Client: The target is a reactive intermediate/imine deaminase from Bacteria candidate phyla.

Target sequence: MRPEIVFTKAAPKTGFSEGQESPIAQGVKCGDFVFVSGQGPLDPVTRQVVSDDLAEQTRVTLDNVNKVLEAAGTSLANVVKVGVFLRDMKDFDTFNRVFREYFKGVQPARTTVEAAAPRQGVNVEIDAIAWVPR

Starting minibinder: GLSPEERAKFRAGAEDAGEYVAPMEPDFSYAIQSLDRDDDGTITARVRVYPSDVGPDSDDPDARTYYLRFHDNNPDNITIRE

Backbone model:
């Protein structure tokens, strides 16, 4: 089965350089699954970091993940795996509180690591794998 | 089929996606070659991306055809396959 590229204007555009094709998609659908590229706490239109508050950053990041999932015909309810990258592990409890709210009743597999963000002000990045119902 | 209102809305969605899949370089163009509703109700567009110095139906090796599916009857919710 050939992969399909997921595209939506409702989530931040990939790529940073004007006039250059981005090397990554917002998501890739292959078989029964969709793979969402790491999302950050960016406004979908302006691509600016929306807050320095970790809880708000987590909400915006998960909302961006969900917009990509919706474009692929699924949602956060069908997420089976997440990757979480926190700039500072002392924010784990704050992150986890928001995560519990968003994934109530879902319980996806998860890896969480401390990692420097490639962009100033980004304190959380989340990727995801979701099942696409038939 | 598509109603006139649906056709306009999903044509606009297909145009946005065509600009996304066409290279950012100025030498490529795109054309929406069809926009239809499948038997399962899903709207699908066929989009040809091609070097601007040839036509959309050219056999040029750099030309590509993409199939866009619209999810949840939403022109912003697109999956794209070659």
């Amino acid at each position: 089965m050939r992969p399909e590229i997921v595209f939506t204007k409702a989530a931040p555009k990939t790529g940073f350089s004007e006039g250059q094709e981005s090397p990554i998609a917002q998501g890739v659908k292959c078989g029964d699954f969709v793979f969402v590229s790491g999302q950050g706490p960016l406004d979908p239109v302006t691509r600016q970091v929306v807050s320095d508050d970790l809880a708000e950053q987590t909400r915006v990041t998960l909302d961006n993940v969900n917009k990509v999932l919706e474009a692929a015909g699924t949602s956060l309810a069908n997420v089976v795996k997440v990757g979480v990258f926190l700039r500072d592990m002392k924010d784990f409890d704050t992150f986890n509180r928001v995560f519990r709210e968003y994934f109530k009743g879902v319980q996806p597999a998860r890896t969480t690591v401390e990692a420097a963000a490639p962009r100033q002000g980004v304190n959380v990045e989340i990727d995801a794998i979701a099942w696409v119902p038939r | 089929g598509l109603s006139p209102e649906e056709r306009a809305k999903f044509r606009a969605g297909a145009e946005d996606a065509g600009e996304y899949v066409a290279p950012m370089e100025p030498d490529f163009s795109y054309a929406i070659q069809s926009l239809d509703r499948d038997d399962d109700g899903t709207i699908t567009a066929r989009v040809r991306v091609y070097p601007s110095d040839v036509g959309p139906d050219s056999d040029d090796p750099d030309a590509r055809t993409y199939y866009l599916r619209f999810h949840d009857n939403n022109p912003d919710n697109i999956t794209i396959r070659e």

Consultant: Every structure and binding effect we discuss is a computational prediction, not a measurement.

Client: The first round changes I to S at position 80, in the binder's fourth strand, where the backbone pairs with target I5. Could this cost the binder some grip?

Consultant: Yes, the predicted grip loosens sharply, and no reliable bound pose emerges. Serine can make the same backbone bond, so the loss of a hydrophobic, strand-favoring side chain probably matters.

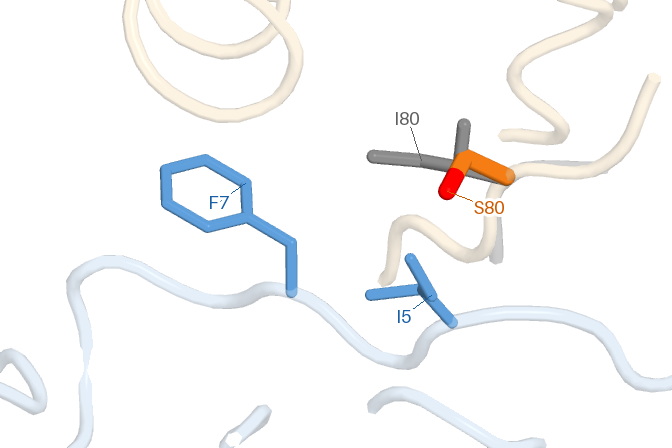
I to S at position 80, overlaid on the earlier pose near target I5 and F7, with the old side chain gray, the new one orange and target residues blue. Throughout, dashed lines are the polar contacts of just the one model drawn; a bond that most other predictions lack is treated as absent in the text.

Client: I need a binder at least as good as the start. Does I to R at position 80, again opposite target I5, clear that bar?

Consultant: No, it is predicted to fall far short, with no convincing placement on the target. Length apparently cannot replace isoleucine's nonpolar bulk.

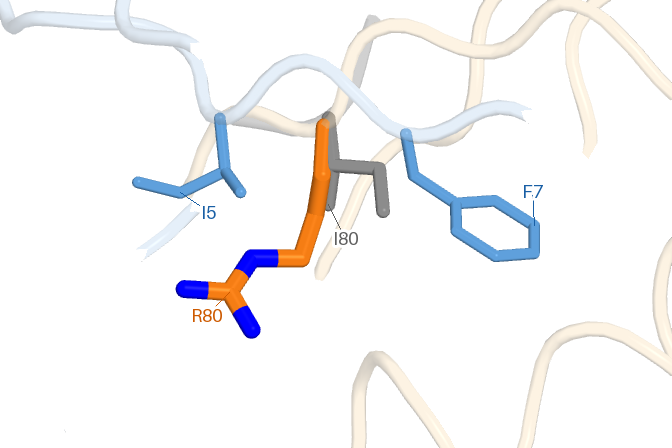
I to R at position 80, near target I5 and F7.

Client: Suppose we introduce H to Q at position 71, a binder loop residue resting on target A72 and G73. What happens to binding?

Consultant: It is predicted to improve, making this the working design. Glutamine touches target A71 and G73 and may fit that helix end better. Other shifts could contribute: binder Y20 and D76 gain hydrogen bonds to target T14 and K9, respectively, while binder R69 loses both its salt bridge to target E4 and its closeness to the like-charged K29.

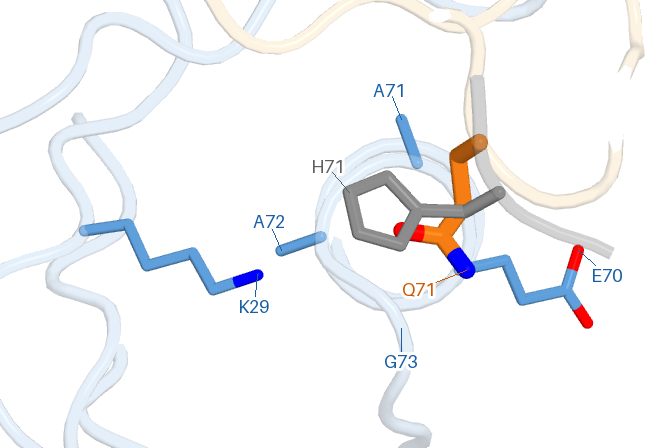
H to Q at position 71, near target K29 and E70 through G73.

Client: I only have budget for improvements. Does M to K at position 24 qualify? This methionine, in the binder's first helix, lies against target E21.

Consultant: It doesn't; predicted binding drops steeply, and the pose becomes uncertain. A nearby glutamate looks inviting for lysine, but methionine's nonpolar character may matter more.

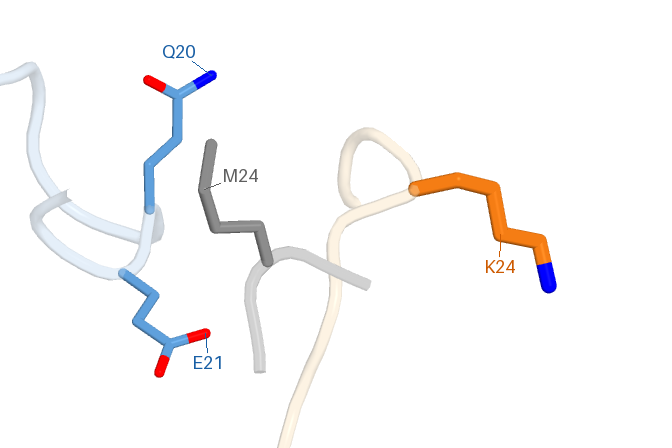
M to K at position 24, overlaid on the earlier pose near target Q20 and E21.

Client: Could P to G at position 23, where the same helix just grazes target E21, loosen the grip?

Consultant: No, the modelled grip tightens, and the mutation is kept. Glycine also only grazes E21, so local contacts don't explain it. Binder I80 gains contact with target F7, while binder Y20 loses its bonds to target T14. Removing proline may let the helix settle differently.

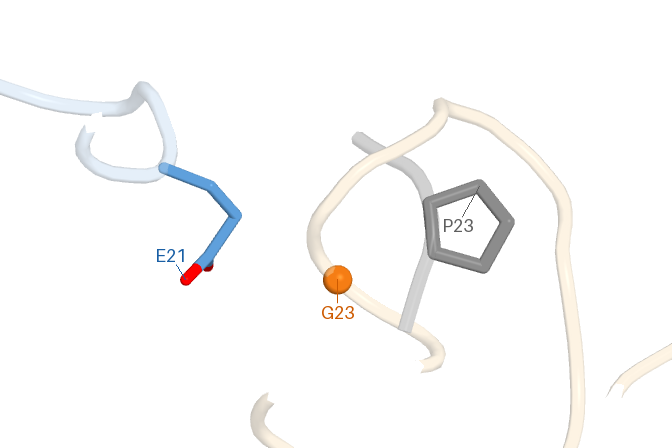
P to G at position 23 near target E21, with the old binder overlaid on the new pose.

Client: Binder Y20, also in that helix, leans on target I5 and F7. Is Y to V at position 20 at least as good as the working design?

Consultant: No, it falls short in the predictions. Valine retains F7 but loses I5, and binder A17 and I80 come off F7. It is probably too short to cover this hydrophobic patch.

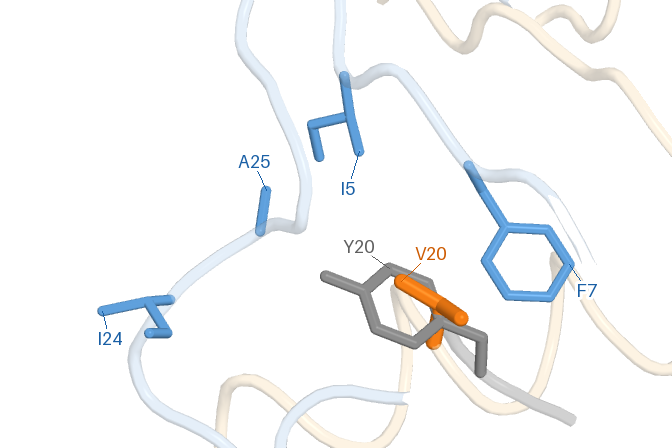
Y to V at position 20, near target I5, F7, I24 and A25.

Client: What if that ring over target I5 and F7 gives way to a charge, with Y to R at position 20?

Consultant: Expected binding weakens greatly. Arginine forms a salt bridge with target E21 and hydrogen bonds to the backbone of S22 and I24, but leaves I5 and F7. Those polar contacts seem a poor substitute for an aromatic ring.

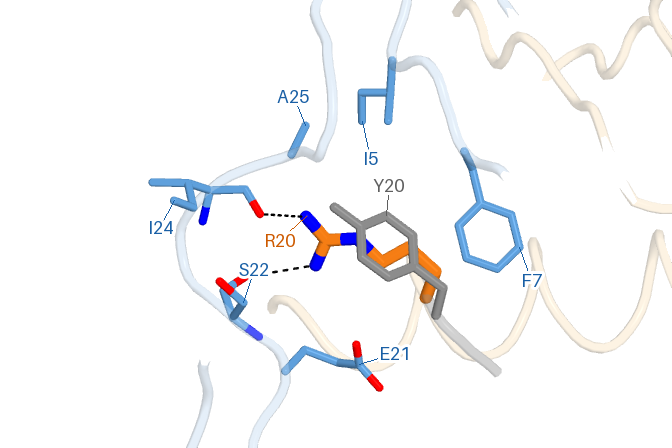
Y to R at position 20, near target I5, F7, E21, S22 and I24.

Client: Binder I80 now nestles against target I5 and F7. Does I to V at position 80 earn a place in my budget?

Consultant: It doesn't; computed binding goes down. Valine keeps the backbone bond to I5 but loses both side-chain contacts, suggesting that even one carbon of reach matters.

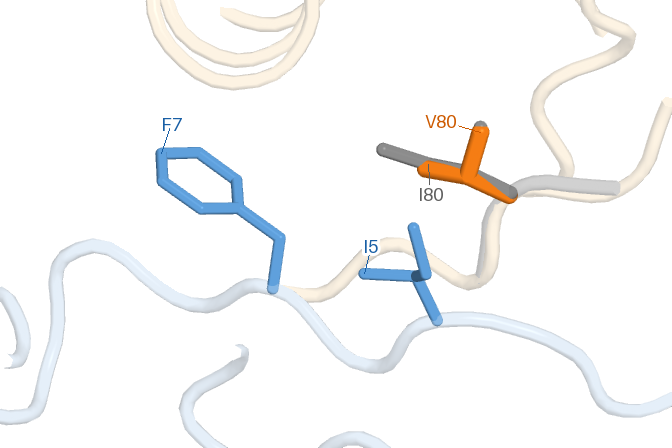
I to V at position 80, near target I5 and F7.

Client: In the same strand, binder I78 meets target F7 through both backbone and side chain. Could I to E at position 78 cost some grip?

Consultant: Yes, the predicted loss is large. The backbone bond survives, but neither binder E78 nor I80 lies against F7. A charge is probably unwelcome beside that ring.

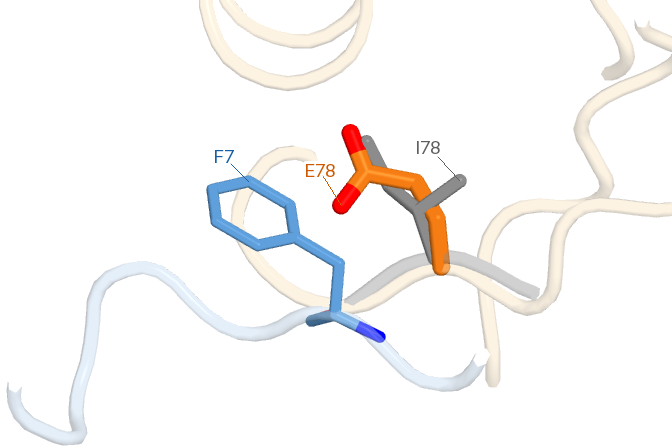
I to E at position 78, near target F7.

Client: Binder M24 now only brushes target I5 and E21. Does M to G at position 24 at least match the working design?

Consultant: No, it is predicted to bind less well. Glycine scarcely reaches target G19, and binder E25 ends up near the like-charged target E21. A second consecutive glycine may also loosen the helix.

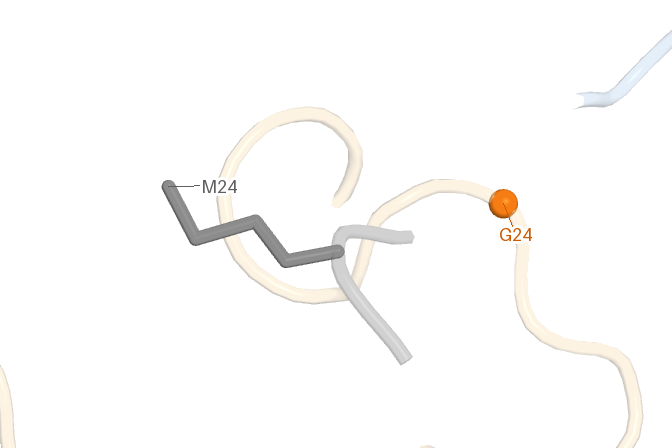
M to G at position 24, with the old binder overlaid on the new pose.

Client: Suppose we make R to Y at position 81, where the binder's fourth strand rests on target E4. What follows?

Consultant: Little change in predicted binding, so R81 stays. Tyrosine also rests on E4, which gains a salt bridge with binder R69. Position 81 seems not to need a positive charge.

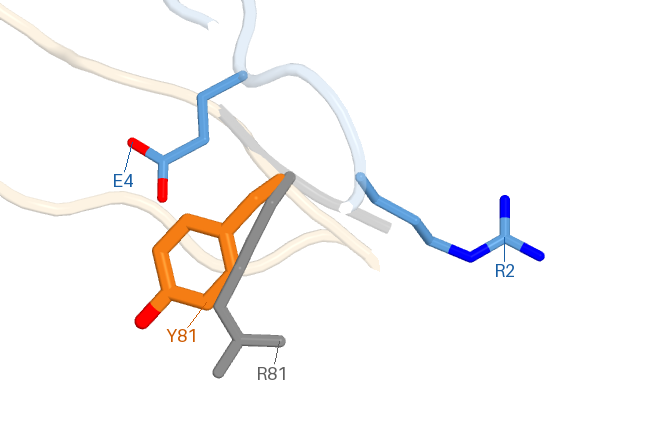
R to Y at position 81, near target R2 and E4.

Client: This round combines Q to F at position 71 and T to Y at position 79. The glutamine touches target A71, A72 and G73; the threonine, in the fourth strand, skims target E4, I5, K29 and A71. Does the pair qualify as an improvement?

Consultant: It doesn't; modelled binding falls heavily. Phenylalanine keeps only G73, while tyrosine contacts target E4, V6, K29 and A72, bonding to A72's backbone. Binder Y20 loses target I5, and binder I80 loses target F7. The rings may disturb the fit, though neither can be blamed alone.

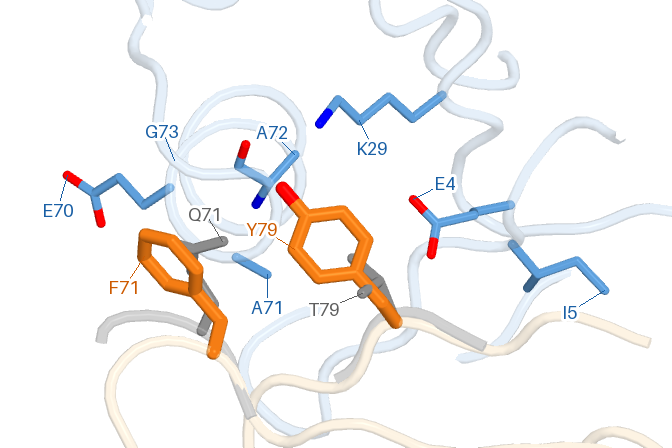
Q to F at position 71 and T to Y at position 79, near target E4, K29 and A71 through G73.

Client: Could Y to H at position 20 with I to Y at position 78 weaken the hold? Both original residues touch target F7, and the tyrosine also reaches target I5.

Consultant: Yes, the predicted hold is far weaker. Both replacements still touch F7, and histidine hydrogen-bonds to target E21, but binder D16 and A17 lose F7. Together the mutations probably spoil the fit around that ring.

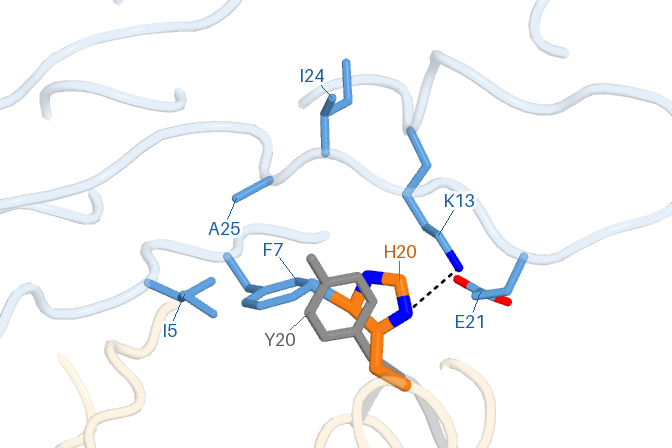
Y to H at position 20, near target I5, F7 and E21.

Client: Next come D to Q at position 16 and I to E at position 78. Both original residues contact target F7, and the aspartate, in the first helix, forms a salt bridge with target K9. Does this variant clear the working design's bar?

Consultant: No, the prediction puts it far below. Both still touch F7, but the salt bridge disappears. Binder E78 is already damaging alone, so the share due to Q16 is unclear.

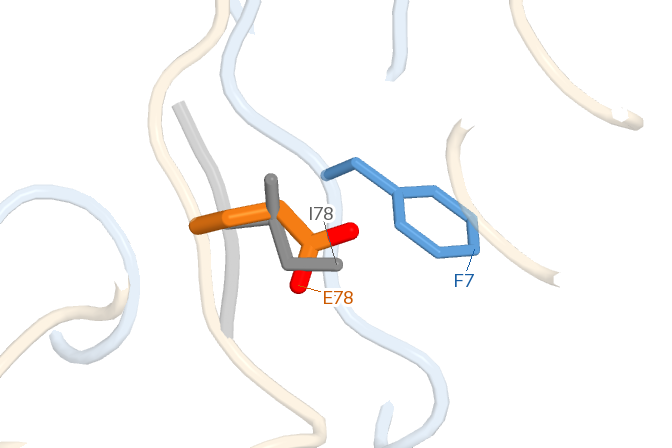
I to E at position 78, near target F7.

Client: Suppose we combine V to L at position 21 and T to I at position 79. The helix valine has no steady target contact, and the threonine only skims the surface around target E4. What happens?

Consultant: Binding is expected to improve, and both mutations join the working design. Isoleucine settles against target E4 and V6, and binder R69 regains its salt bridge to E4, though close to target K29. A branched, nonpolar residue plausibly suits this strand. Leucine makes no steady target contact but might help within the binder; their effects aren't separated.

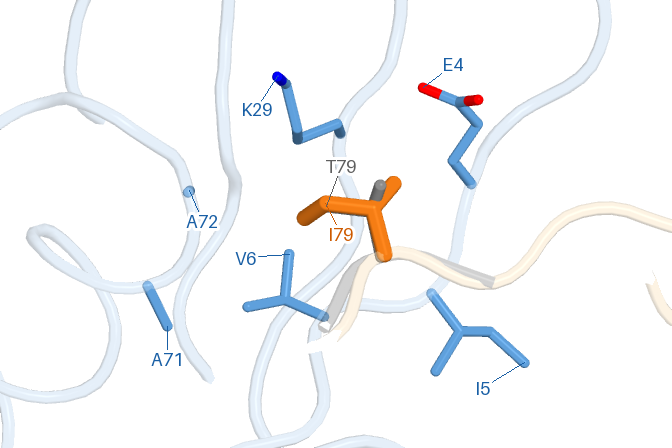
T to I at position 79, near target E4, I5, V6 and K29.

Client: Binder loop residue D76 makes backbone hydrogen bonds with target T8 and K9 and lies against K9. Is D to Y at position 76 worth my budget?

Consultant: It isn't; predicted binding is flat, so D76 stays. Tyrosine preserves those contacts and adds target A10. The backbone probably does most of the work here.

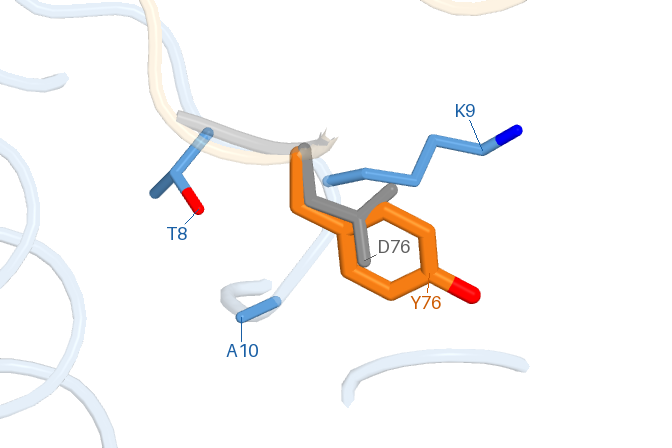
D to Y at position 76, near target T8, K9 and A10.

Client: Could Y to R at position 20 with N to Y at position 77 cost some grip? Binder Y20 now touches target F7 and bonds to I24's backbone. The asparagine, in the fourth strand, bonds to target T8 and touches target A71.

Consultant: Yes, the computed grip loosens. Arginine contacts target F7, E21, S22 and I24, and the new tyrosine trades the T8 bond for one to target E70. Binder D76 also loses target K9. These losses may outweigh the gains, and arginine at position 20 already fares poorly alone.

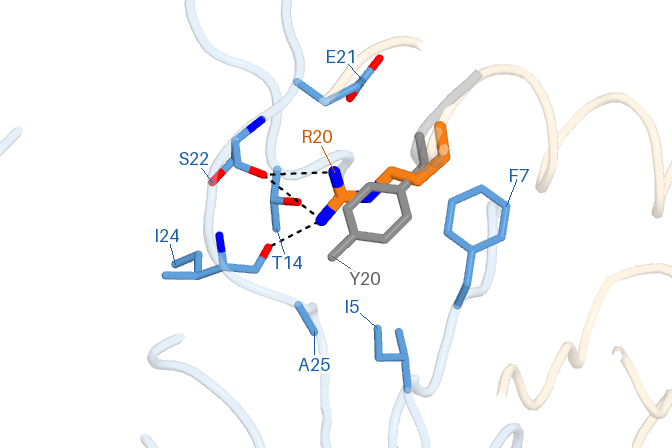
Y to R at position 20, near target F7, E21, S22 and I24.

Client: Does E to L at position 19 with I to R at position 78 keep up with the working design? The helix glutamate has no lasting target contact, while the isoleucine pairs with and presses on target F7.

Consultant: No, it is predicted to fall far short. Leucine makes no steady contact, and arginine keeps both F7 interactions, though binder Y20 loses its bond to target I24. Contacts explain little here. Charge beside F7 is the likely problem, but the leucine could contribute.

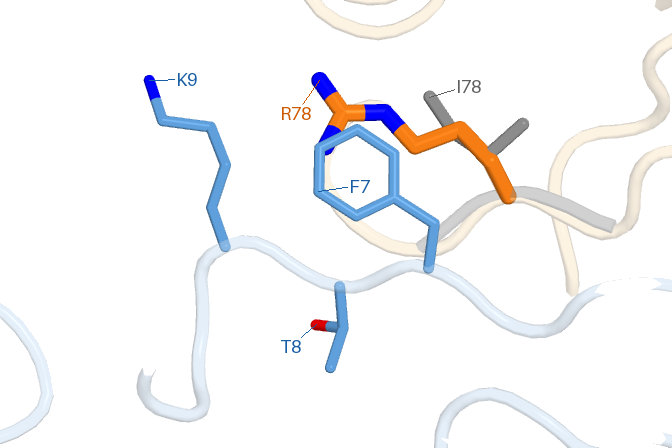
I to R at position 78, near target F7, T8 and K9.

Client: Which design comes out best overall?

Consultant: The one carrying V to L at position 21, P to G at position 23, H to Q at position 71 and T to I at position 79. Its predicted binding is far better than the start's, with a confidently modelled interface.

Final sequence: GLSPEERAKFRAGAEDAGEYLAGMEPDFSYAIQSLDRDDDGTITARVRVYPSDVGPDSDDPDARTYYLRFQDNNPDNIIIRE

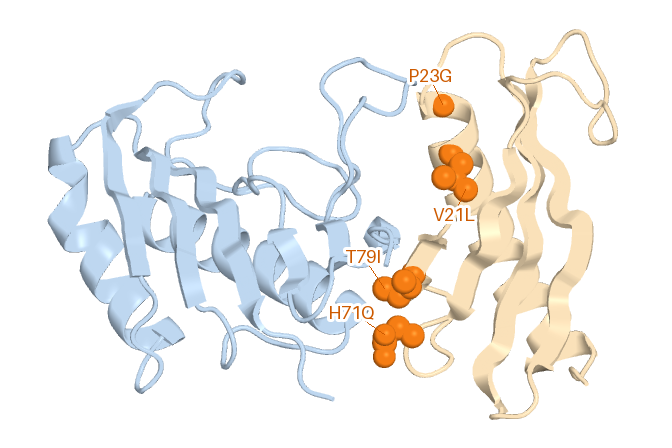
The final complex, with the target pale blue, the binder pale orange and side chains that differ from the start as orange spheres.

Client: What does this target want from a binder?

Consultant: The predictions favor a binder strand whose backbone pairs with target I5 and F7, with hydrophobic side chains covering that patch. That means isoleucine at binder positions 78 and 80, joined from the helix by Y20 and A17. Around this core, binder D16, R69 and E82 form salt bridges with target K9, E4 and R2, respectively, though their individual value is untested.

In the binder, they also favor glutamine at 71, glycine over proline at 23, methionine at 24, and I79 together with L21. Positions 76 and 81 accept tyrosine without gain. They disfavor charge at 20, 24, 78 or 80, smaller side chains at 20, 24 or 80, and paired aromatic rings at 71 and 79. Above all, they favor preserving the nonpolar fit around target F7 over adding polar contacts at its edge.